# Nanobody variants against a CAP domain protein from Deinococcus pimensis

Target sequence, possibly one domain of the protein: GGVTCPDGRGSAAARPLTSEPRLARAAQAQADFISSSGEVTHDGPDGSTPRDRAAVQGVKQGAVTEIVYLAQRPSVERAVTWWVHSDVHCAILADDRYDHAGVAVRRGPGGTAYVVVLGGPGE

Starting nanobody sequence: QVQLQESGGGLVQPGGSLTLSCAASGYTFIRSITGWFRQAPGKENEGVAAINARDGSTTYADSVKGRFTISRDNAKDTVYLRMNSLKPEDTAIYYCASIVKSRDGSLAIEYWGQGTQVTVSS

In silico complex, binder last:
């Protein structure tokens, strides 16, 4: 099953991530696809992976992962924000390989897509 | 295909009780969080209560704490909202929403039911 943080939601945000514009552009590309198509997948329309999309934006080293949320009822956007925020924070706490993030949110005919691309250039 | 079906709404007097049910079917992903949201006339949609399927933890809006209880029956894949001490301010359309996730948690979809009306009137 998925990872859930049962407590400390305020403290769940204690480990900061640095915003990374190139990862945000990768996230935007996938969010555009997901919100347009309604497909929930890590595969891009061209078959690209999250690693490939980050590399196109100039992030060629370090770990890369992607989290995708799709809400199929756009009229209730507040519900998506409420839930996705919690899940992203818990994912960060469960895995310390990542220190950078890019985020995108897009509305389209397939729904509202929230895509987070996490990266860790390593030490 | 995921389907969410709410039931249990209706007309009730102030101080009365209702229990709402949200039955789910058609999952190819794993149900993660299920919650209830409501929209009163002329107001924005608001979260009421949520329950995490994995550990059973719950969250409530301040306006319903102590009066509403969310619970689940995993065998029937059903989530309940027991509403006690109902007030006219609780009048709204109540929606069930659920997040389902891939096995590794990296893909999630939020599904919504069509809503059930709760009316609290003297």
């Amino acid at each position: 099953g998925g990872v859930t943080c049962p407590d400390g939601r305020g403290s769940a945000a204690a480990r900061p991530l640095t915003s990374e514009p190139r990862l945000a552009r990768a996230a935007q590309a996938q969010a555009d696809f997901i919100s347009s198509s309604g497909e929930v997948t890590h595969d891009g329309p061209d078959g690209s992976t999250p690693r490939d999309r980050a590399a196109v934006q100039g992030v060629k080293q370090g770990a890369v992962t992607e989290i995708v949320y799709l809400a199929q009822r756009p009229s209730v956007e507040r519900a998506v924000t409420w839930w996705v925020h919690s899940d992203v924070h818990c994912a960060i706490l469960a895995d310390d390989r990542y220190d950078h993030a890019g985020v995108a949110v897009r509305r389209g005919p397939g729904g509202t897509a929230y895509v987070v691309v996490l990266g860790g250039p390593g030490e | 295909q995921v389907q969410l079906q709410e039931s249990g709404g209706g007309l009730v007097q102030p101080g009365g009780s209702l229990t709402l049910s949200c039955a789910a079917s058609g999952y190819t992903f794993i149900r993660s969080i299920t919650g209830w949201f409501r929209q009163a006339p002329g107001k924005e949609n608001e979260g009421v209560a949520a329950i995490n399927a994995r550990d059973g933890s719950t969250t409530y809006a301040d306006s319903v704490k102590g009066r509403f209880t969310i619970s689940r029956d995993n065998a029937k894949d059903t989530v309940y909202l027991r509403m006690n001490s109902l007030k006219p301010e609780d009048t709204a359309i109540y929606y069930c929403a659920s997040i389902v996730k891939s096995r590794d948690g990296s893909l999630a979809i939020e599904y919504w039911g069509q809503g059930t009306q709760v009316t609290v009137s003297s």

The site comprises a target strand (Thr65 to Ala71), the loop after it, a loop bearing Val40, Thr41 and His42, and a helical surface including Trp83, Val84, Asp87 and Val88. The nanobody's CDR3 runs alongside the strand, making backbone hydrogen bonds from Ser106, Ala108 and Glu110. Its Lys101 forms a salt bridge with target Asp87, while its framework residues Phe37, Tyr95 and Trp112 pack nearby.

All structures and effects described here are computed predictions of the interface, not measurements. Residues are numbered sequentially, not by an antibody convention. Every replacement is in the nanobody, and each variant is compared with the working design, the best so far.

## 1. Ala108Phe/Ile109Lys

This CDR3 variant is predicted to bind better. Ala108 packed only against target Tyr69, whereas phenylalanine also reaches Ile67 and Val88 and keeps the backbone bonds to Val68 and Leu70. Lys109 lies against target Val40, as isoleucine did, and nanobody Glu110 gains a hydrogen bond to the backbone of target Arg73. The ring plausibly covers hydrophobic surface between strand and helix, although the two replacements cannot be credited separately. Both enter the working design.

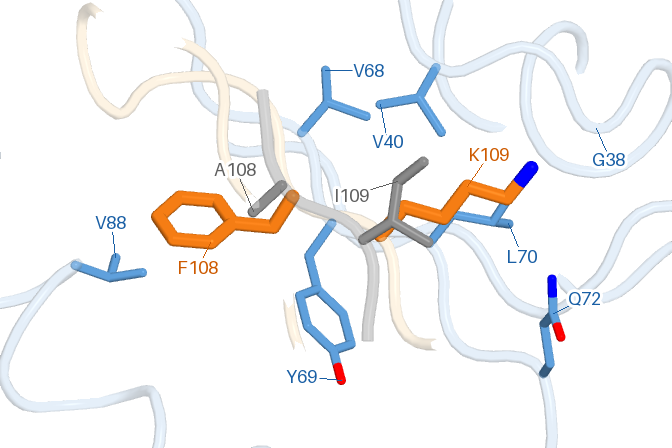
Ala108Phe/Ile109Lys near target Val40, Tyr69 and Val88, with old side chains gray, new ones orange and target residues blue. Here and below, any dashes link polar atoms that lie close in one sampled model; the text goes by what most predictions agree on, which may be fewer bonds.

## 2. Ser106Gly/Phe108Tyr

Predicted affinity is lower. Glycine gives up serine's hydrogen bond to target His42. Tyr108 gains one to target Asp87 but loses the Val88 contact and the backbone bond to Leu70. The pose shifts, and nanobody Glu110 also releases target Leu70. The new polar contact seems a poor exchange for weakened strand pairing, and the working design stays.

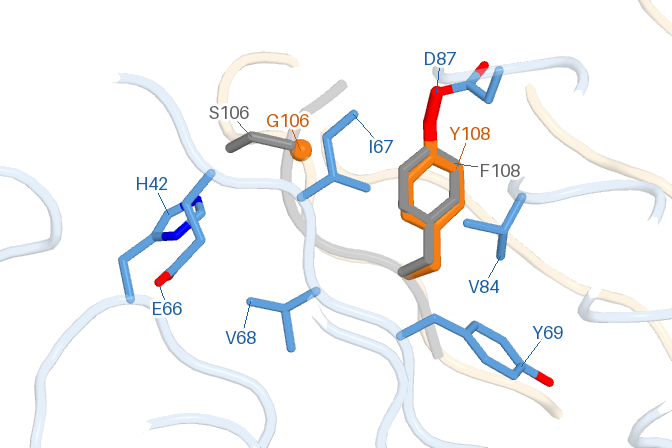
Ser106Gly/Phe108Tyr near target His42, Tyr69 and Asp87.

## 3. Ser57Gln/Lys109Met

The result is a predicted loss. Position 57, in CDR2, has no steady target contact either way, and Met109 still packs against target Val40. Elsewhere, nanobody Lys101 loses its salt bridge and Glu110 its bonds to the target backbone at Leu70 and Arg73. The local contacts do not explain these wider changes. Neither replacement is kept.

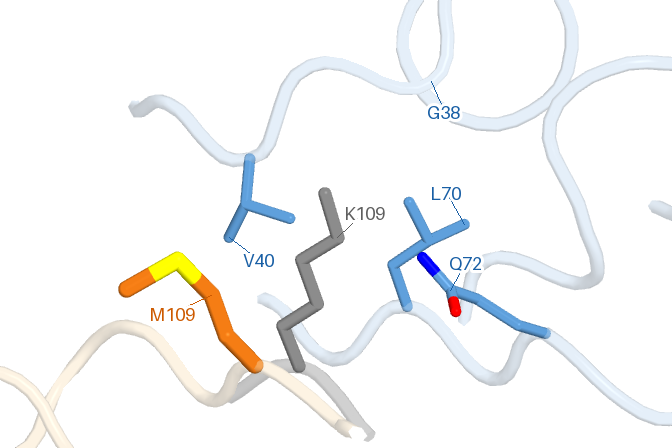
Lys109Met near target Gly38, Val40 and Leu70.

## 4. Gly35Ser/Ser106Asp

This variant is predicted to bind far worse and is discarded. It cannot be docked with confidence, so its contacts are unknown. Gly35, in CDR1, had grazed target Trp83, and Ser106 had hydrogen-bonded to target His42. An aspartate might be repelled by nearby target Glu66, but this is conjecture.

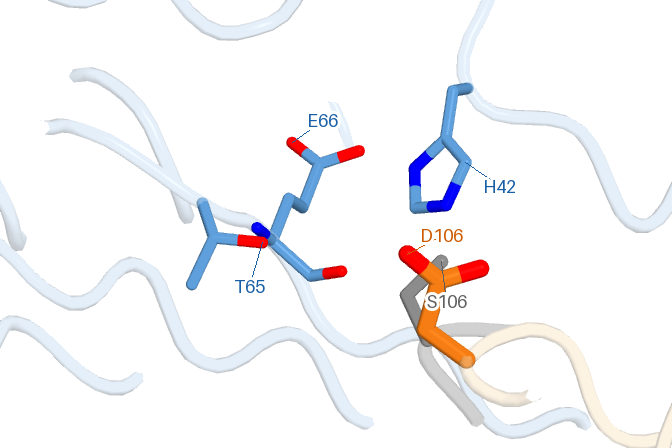
Ser106Asp near target His42, Thr65 and Glu66.

## 5. Ala50Phe/Leu107Val

The pair is predicted to be severely damaging and is dropped. No reliable pose emerges. Leu107 had nestled against target Val40, Thr41, His42 and Val68, which the shorter valine may be unable to span. Alternatively, a bulky ring at CDR2 position 50, previously without steady contact, may obstruct docking.

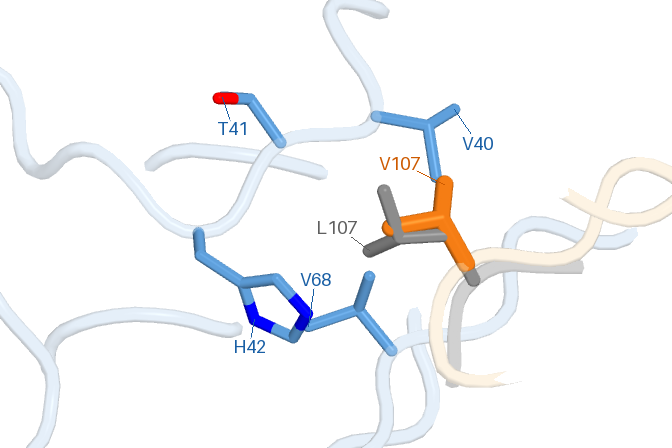
Leu107Val near target Val40, Thr41, His42 and Val68.

## 6. Gly35Val/Glu110Pro

Predicted affinity falls sharply, and the working design is unchanged. The model finds no trustworthy placement. Glu110 had hydrogen-bonded to target Tyr69 and to the backbone at Leu70, Gln72 and Arg73. Proline lacks both a carboxylate and a backbone amide hydrogen, so it probably cannot sustain this network. Val35 may contribute too.

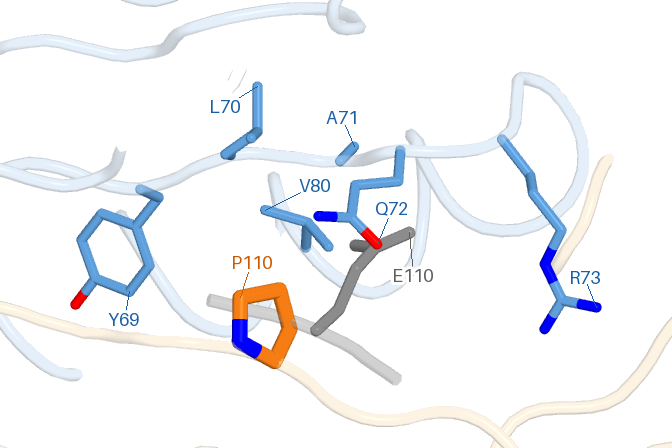
Glu110Pro near target Tyr69, Leu70, Gln72 and Arg73.

## 7. Ser32Lys/Ser106Thr

This variant is predicted to bind worse and is not retained. Thr106 preserves serine's bonds to target His42 and Val68. In CDR1, Lys32 turns a glancing contact with target Asp87 into a salt bridge, but nanobody Lys101 loses its own. The lysines may compete for the same carboxylate, so the added charge merely relocates an interaction.

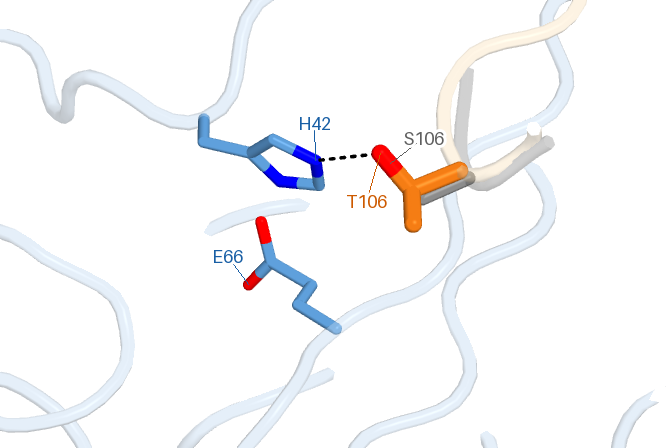
Ser106Thr near target His42 and Glu66.

## 8. Gly35Tyr/Asp55Tyr

The two tyrosines bring a predicted loss and are set aside. Tyr35 makes no steady target contact despite its size, while Tyr55 in CDR2 reaches target Pro6. Nanobody Lys101 loses its salt bridge, and Phe108 leaves target Val88. A peripheral contact apparently does not compensate for loosening CDR3 from the helix.

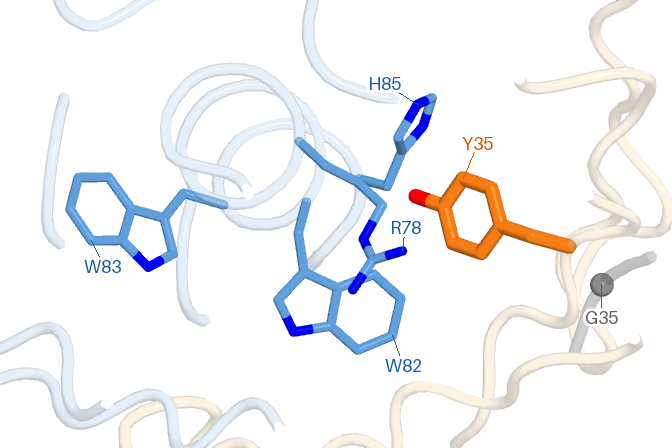
Gly35Tyr near target Trp82 and Trp83.

## 9. Asn52Tyr/Glu110Arg

Predicted affinity is much lower, so neither replacement is kept. Tyr52 in CDR2 gains packing against target Asp87. Arg110 forms a salt bridge with target Glu77 but abandons glutamate's entire network from Tyr69 to Arg73. Together with the proline variant, this suggests that the network matters more than a new charge pair.

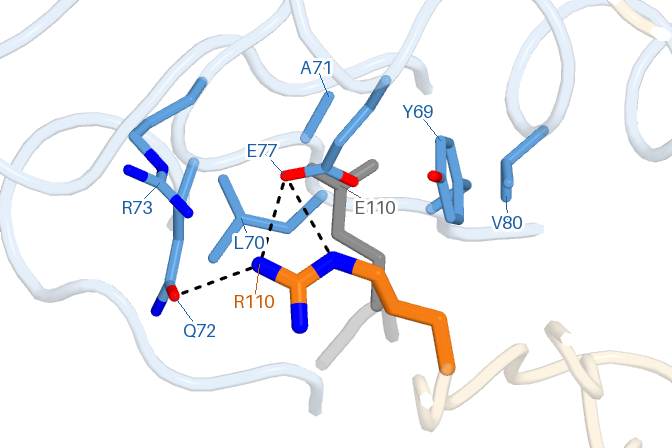
Asn52Tyr's partner replacement, Glu110Arg, near target Tyr69, Arg73 and Glu77.

## 10. Ile33Asn/Phe108Val

This combination is predicted to be damaging and is left behind. Like isoleucine, Asn33 in CDR1 only brushes the target helix. Val108 retains the backbone pairing and contacts with target Tyr69 and Val88, but no longer reaches Ile67. The nanobody's Lys101 salt bridge also disappears. Valine probably covers too little of the surface that phenylalanine occupied.

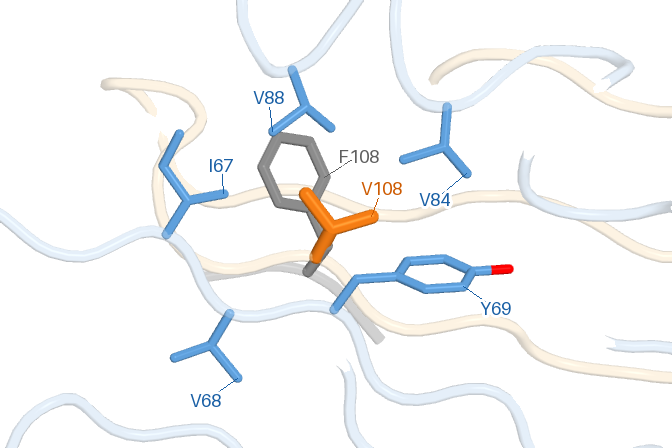
Phe108Val near target Ile67, Tyr69 and Val88.

## 11. Thr59Val/Leu107Ser

A large predicted loss follows, and the working design stands. Val59 in CDR2 packs more closely against target Trp82, and nanobody Ser106 gains contact with target His42. However, Ser107 merely skims target Val40, His42 and Val68, where leucine packed firmly. As with valine, a smaller side chain seems to leave this recess underfilled.

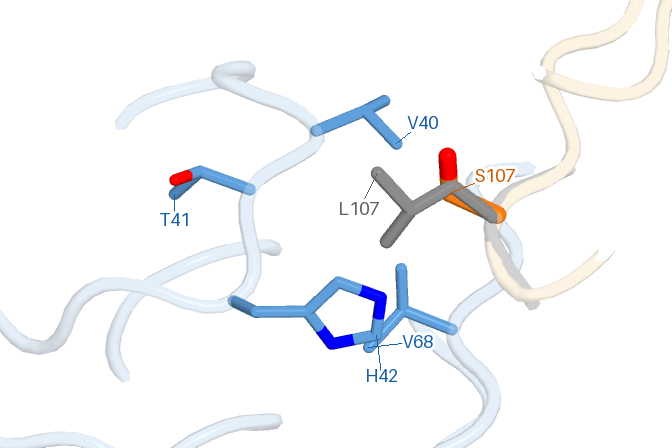
Leu107Ser near target Val40, Thr41, His42 and Val68.

## 12. Gly35Leu/Ser106Ala

The variant is predicted to bind worse and is not adopted. Leu35 makes only faint contact with target Ala79. Ala106 keeps the backbone bond to target Val68 but loses the His42 hydrogen bond, with no packing in return. As in the Ser106Gly variant, the pose shifts and nanobody Glu110 releases target Leu70, suggesting that contact with His42 helps position CDR3.

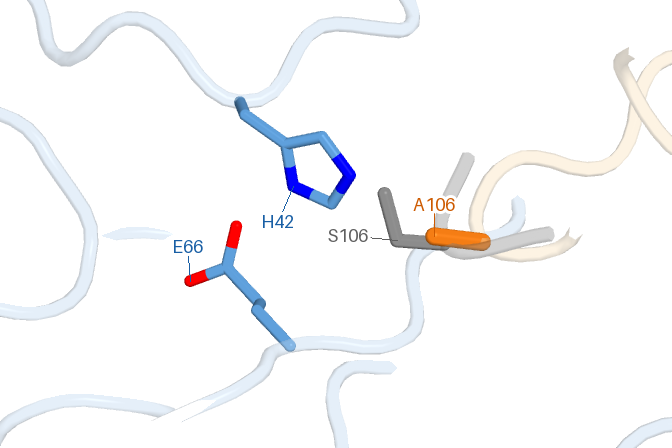
Ser106Ala near target His42 and Glu66.

## 13. Ala97Ile/Ser106Leu

This CDR3 pair is predicted to be advantageous. Leu106 replaces the hydrogen bond to target His42 with packing and preserves the backbone bond to Val68. Nanobody Asp104 now hydrogen-bonds to that histidine, and Lys109 to the backbone of target Gly38. Ile97 lightly touches target Trp83, where alanine had no steady contact. Engaging His42 through both packing and a hydrogen bond may explain the gain, though neither replacement is tested alone. Both join the working design.

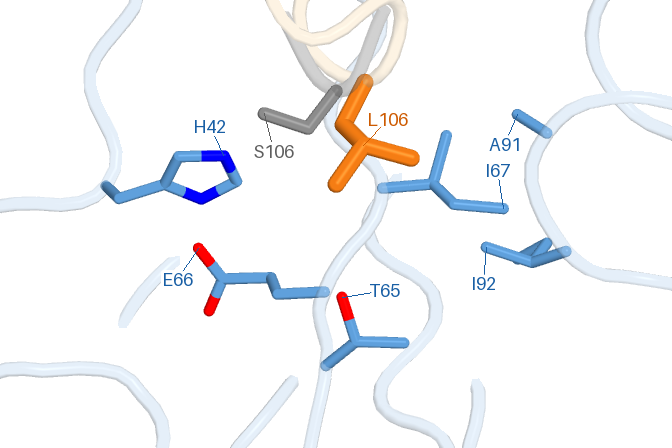
Ser106Leu near target His42, Ile67 and Ala91.

## 14. Ala50Val/Leu106Tyr

Predicted affinity drops steeply, and the variant is discarded. Val50 packs against target Trp83, as alanine does in the working design. Tyr106 keeps its backbone bond but leaves target His42 for Ile67. Nanobody Ile33 loses target Val84, and Trp112 loses target Gln72. The ring may be too large for leucine's place beside the histidine.

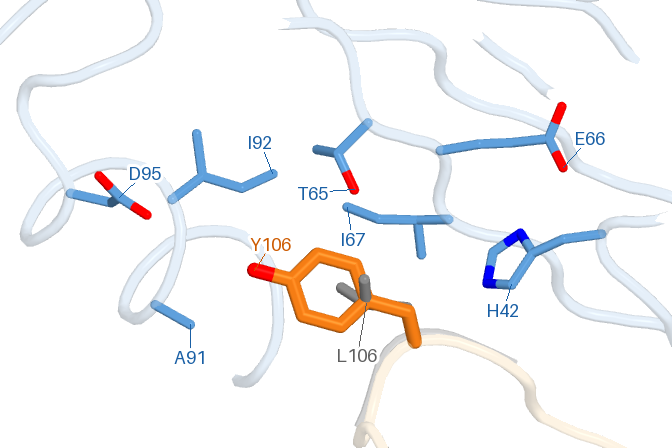
Leu106Tyr near target His42, Ile67 and Ala91.

## 15. Ile97Ala/Ile99Gly

These CDR3 replacements are predicted to be strongly damaging and are not kept. Ile99 had packed against target Tyr69, Val80 and Val84, whereas Gly99, like Ala97, only grazes target Trp82. The pose shifts, carrying nanobody Ile33 and Phe37 onto different helix residues. Since earlier designs docked with Ala97, losing the hydrophobic support of Ile99 is the likelier cause.

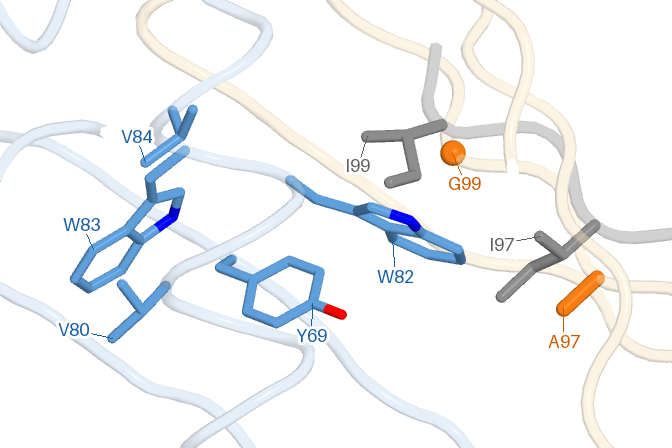
Ile97Ala/Ile99Gly near target Tyr69, Val80, Trp83 and Val84.

## 16. Leu106Phe/Phe108Ile

The variant is predicted to bind far worse and is not carried forward. Like tyrosine, Phe106 leaves target His42, packing instead against Ile67 and Ala91. Ile108 keeps the backbone pairing and target Tyr69 but loses Ile67, Val84, Asp87 and Val88. Nanobody Ile33, Phe37 and Ile99 also lose contacts. The ring appears more useful at 108, where it links strand and helix.

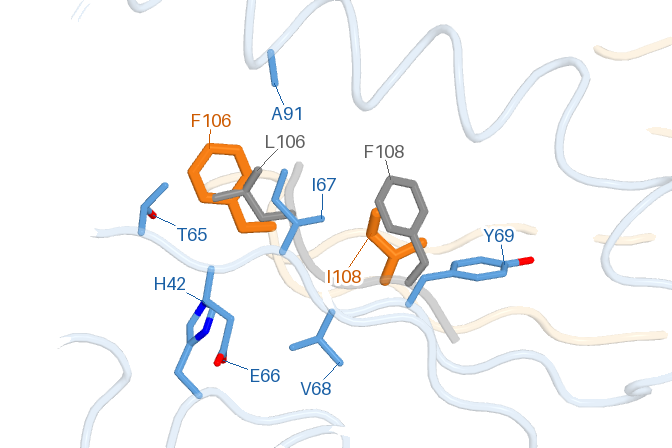
Leu106Phe/Phe108Ile near target His42, Ile67, Tyr69 and Ala91.

## The final design

Variant 13 is the best overall. It carries Ala97Ile/Ser106Leu/Ala108Phe/Ile109Lys, has a confidently modelled interface, and is predicted to bind far better than the starting nanobody.

Final sequence: QVQLQESGGGLVQPGGSLTLSCAASGYTFIRSITGWFRQAPGKENEGVAAINARDGSTTYADSVKGRFTISRDNAKDTVYLRMNSLKPEDTAIYYCISIVKSRDGLLFKEYWGQGTQVTVSS

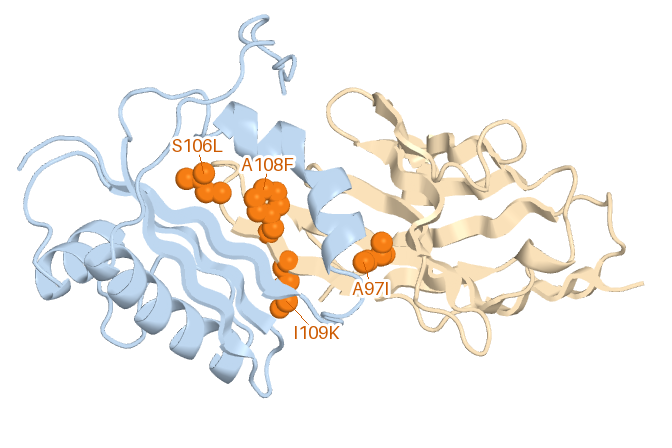
The final complex, with the target pale blue, the nanobody pale orange and the side chains that differ from the start as orange spheres.

## What this target wants from a binder

The predictions favor a CDR3 whose backbone pairs with target Val68 and Leu70 while its side chains pack on either side. Nanobody position 106 does best with leucine against target His42, and 107 with leucine between the Val40 loop and Val68. Position 108 favors phenylalanine, spanning target Ile67, Tyr69 and the helix, and 110 favors glutamate, bonded to Tyr69 and the following loop.

Around this core, the favored design has a hydrophobic Ile99 against target Tyr69, Val80 and Val84, with Ile97 near Trp83. Its Lys101, Asp104 and Lys109 supply polar links to target Asp87, His42 and Gly38, respectively. Framework Phe37 and Trp112 extend the packing.

The predictions disfavor smaller side chains at 99, 107 or 108, aromatic or acidic ones at 106, proline or arginine at 110, and any tested substitute for Gly35. Because the replacements came in pairs, these individual preferences remain inferences. Across the variants, new peripheral contacts do not make up for disturbing the CDR3 core.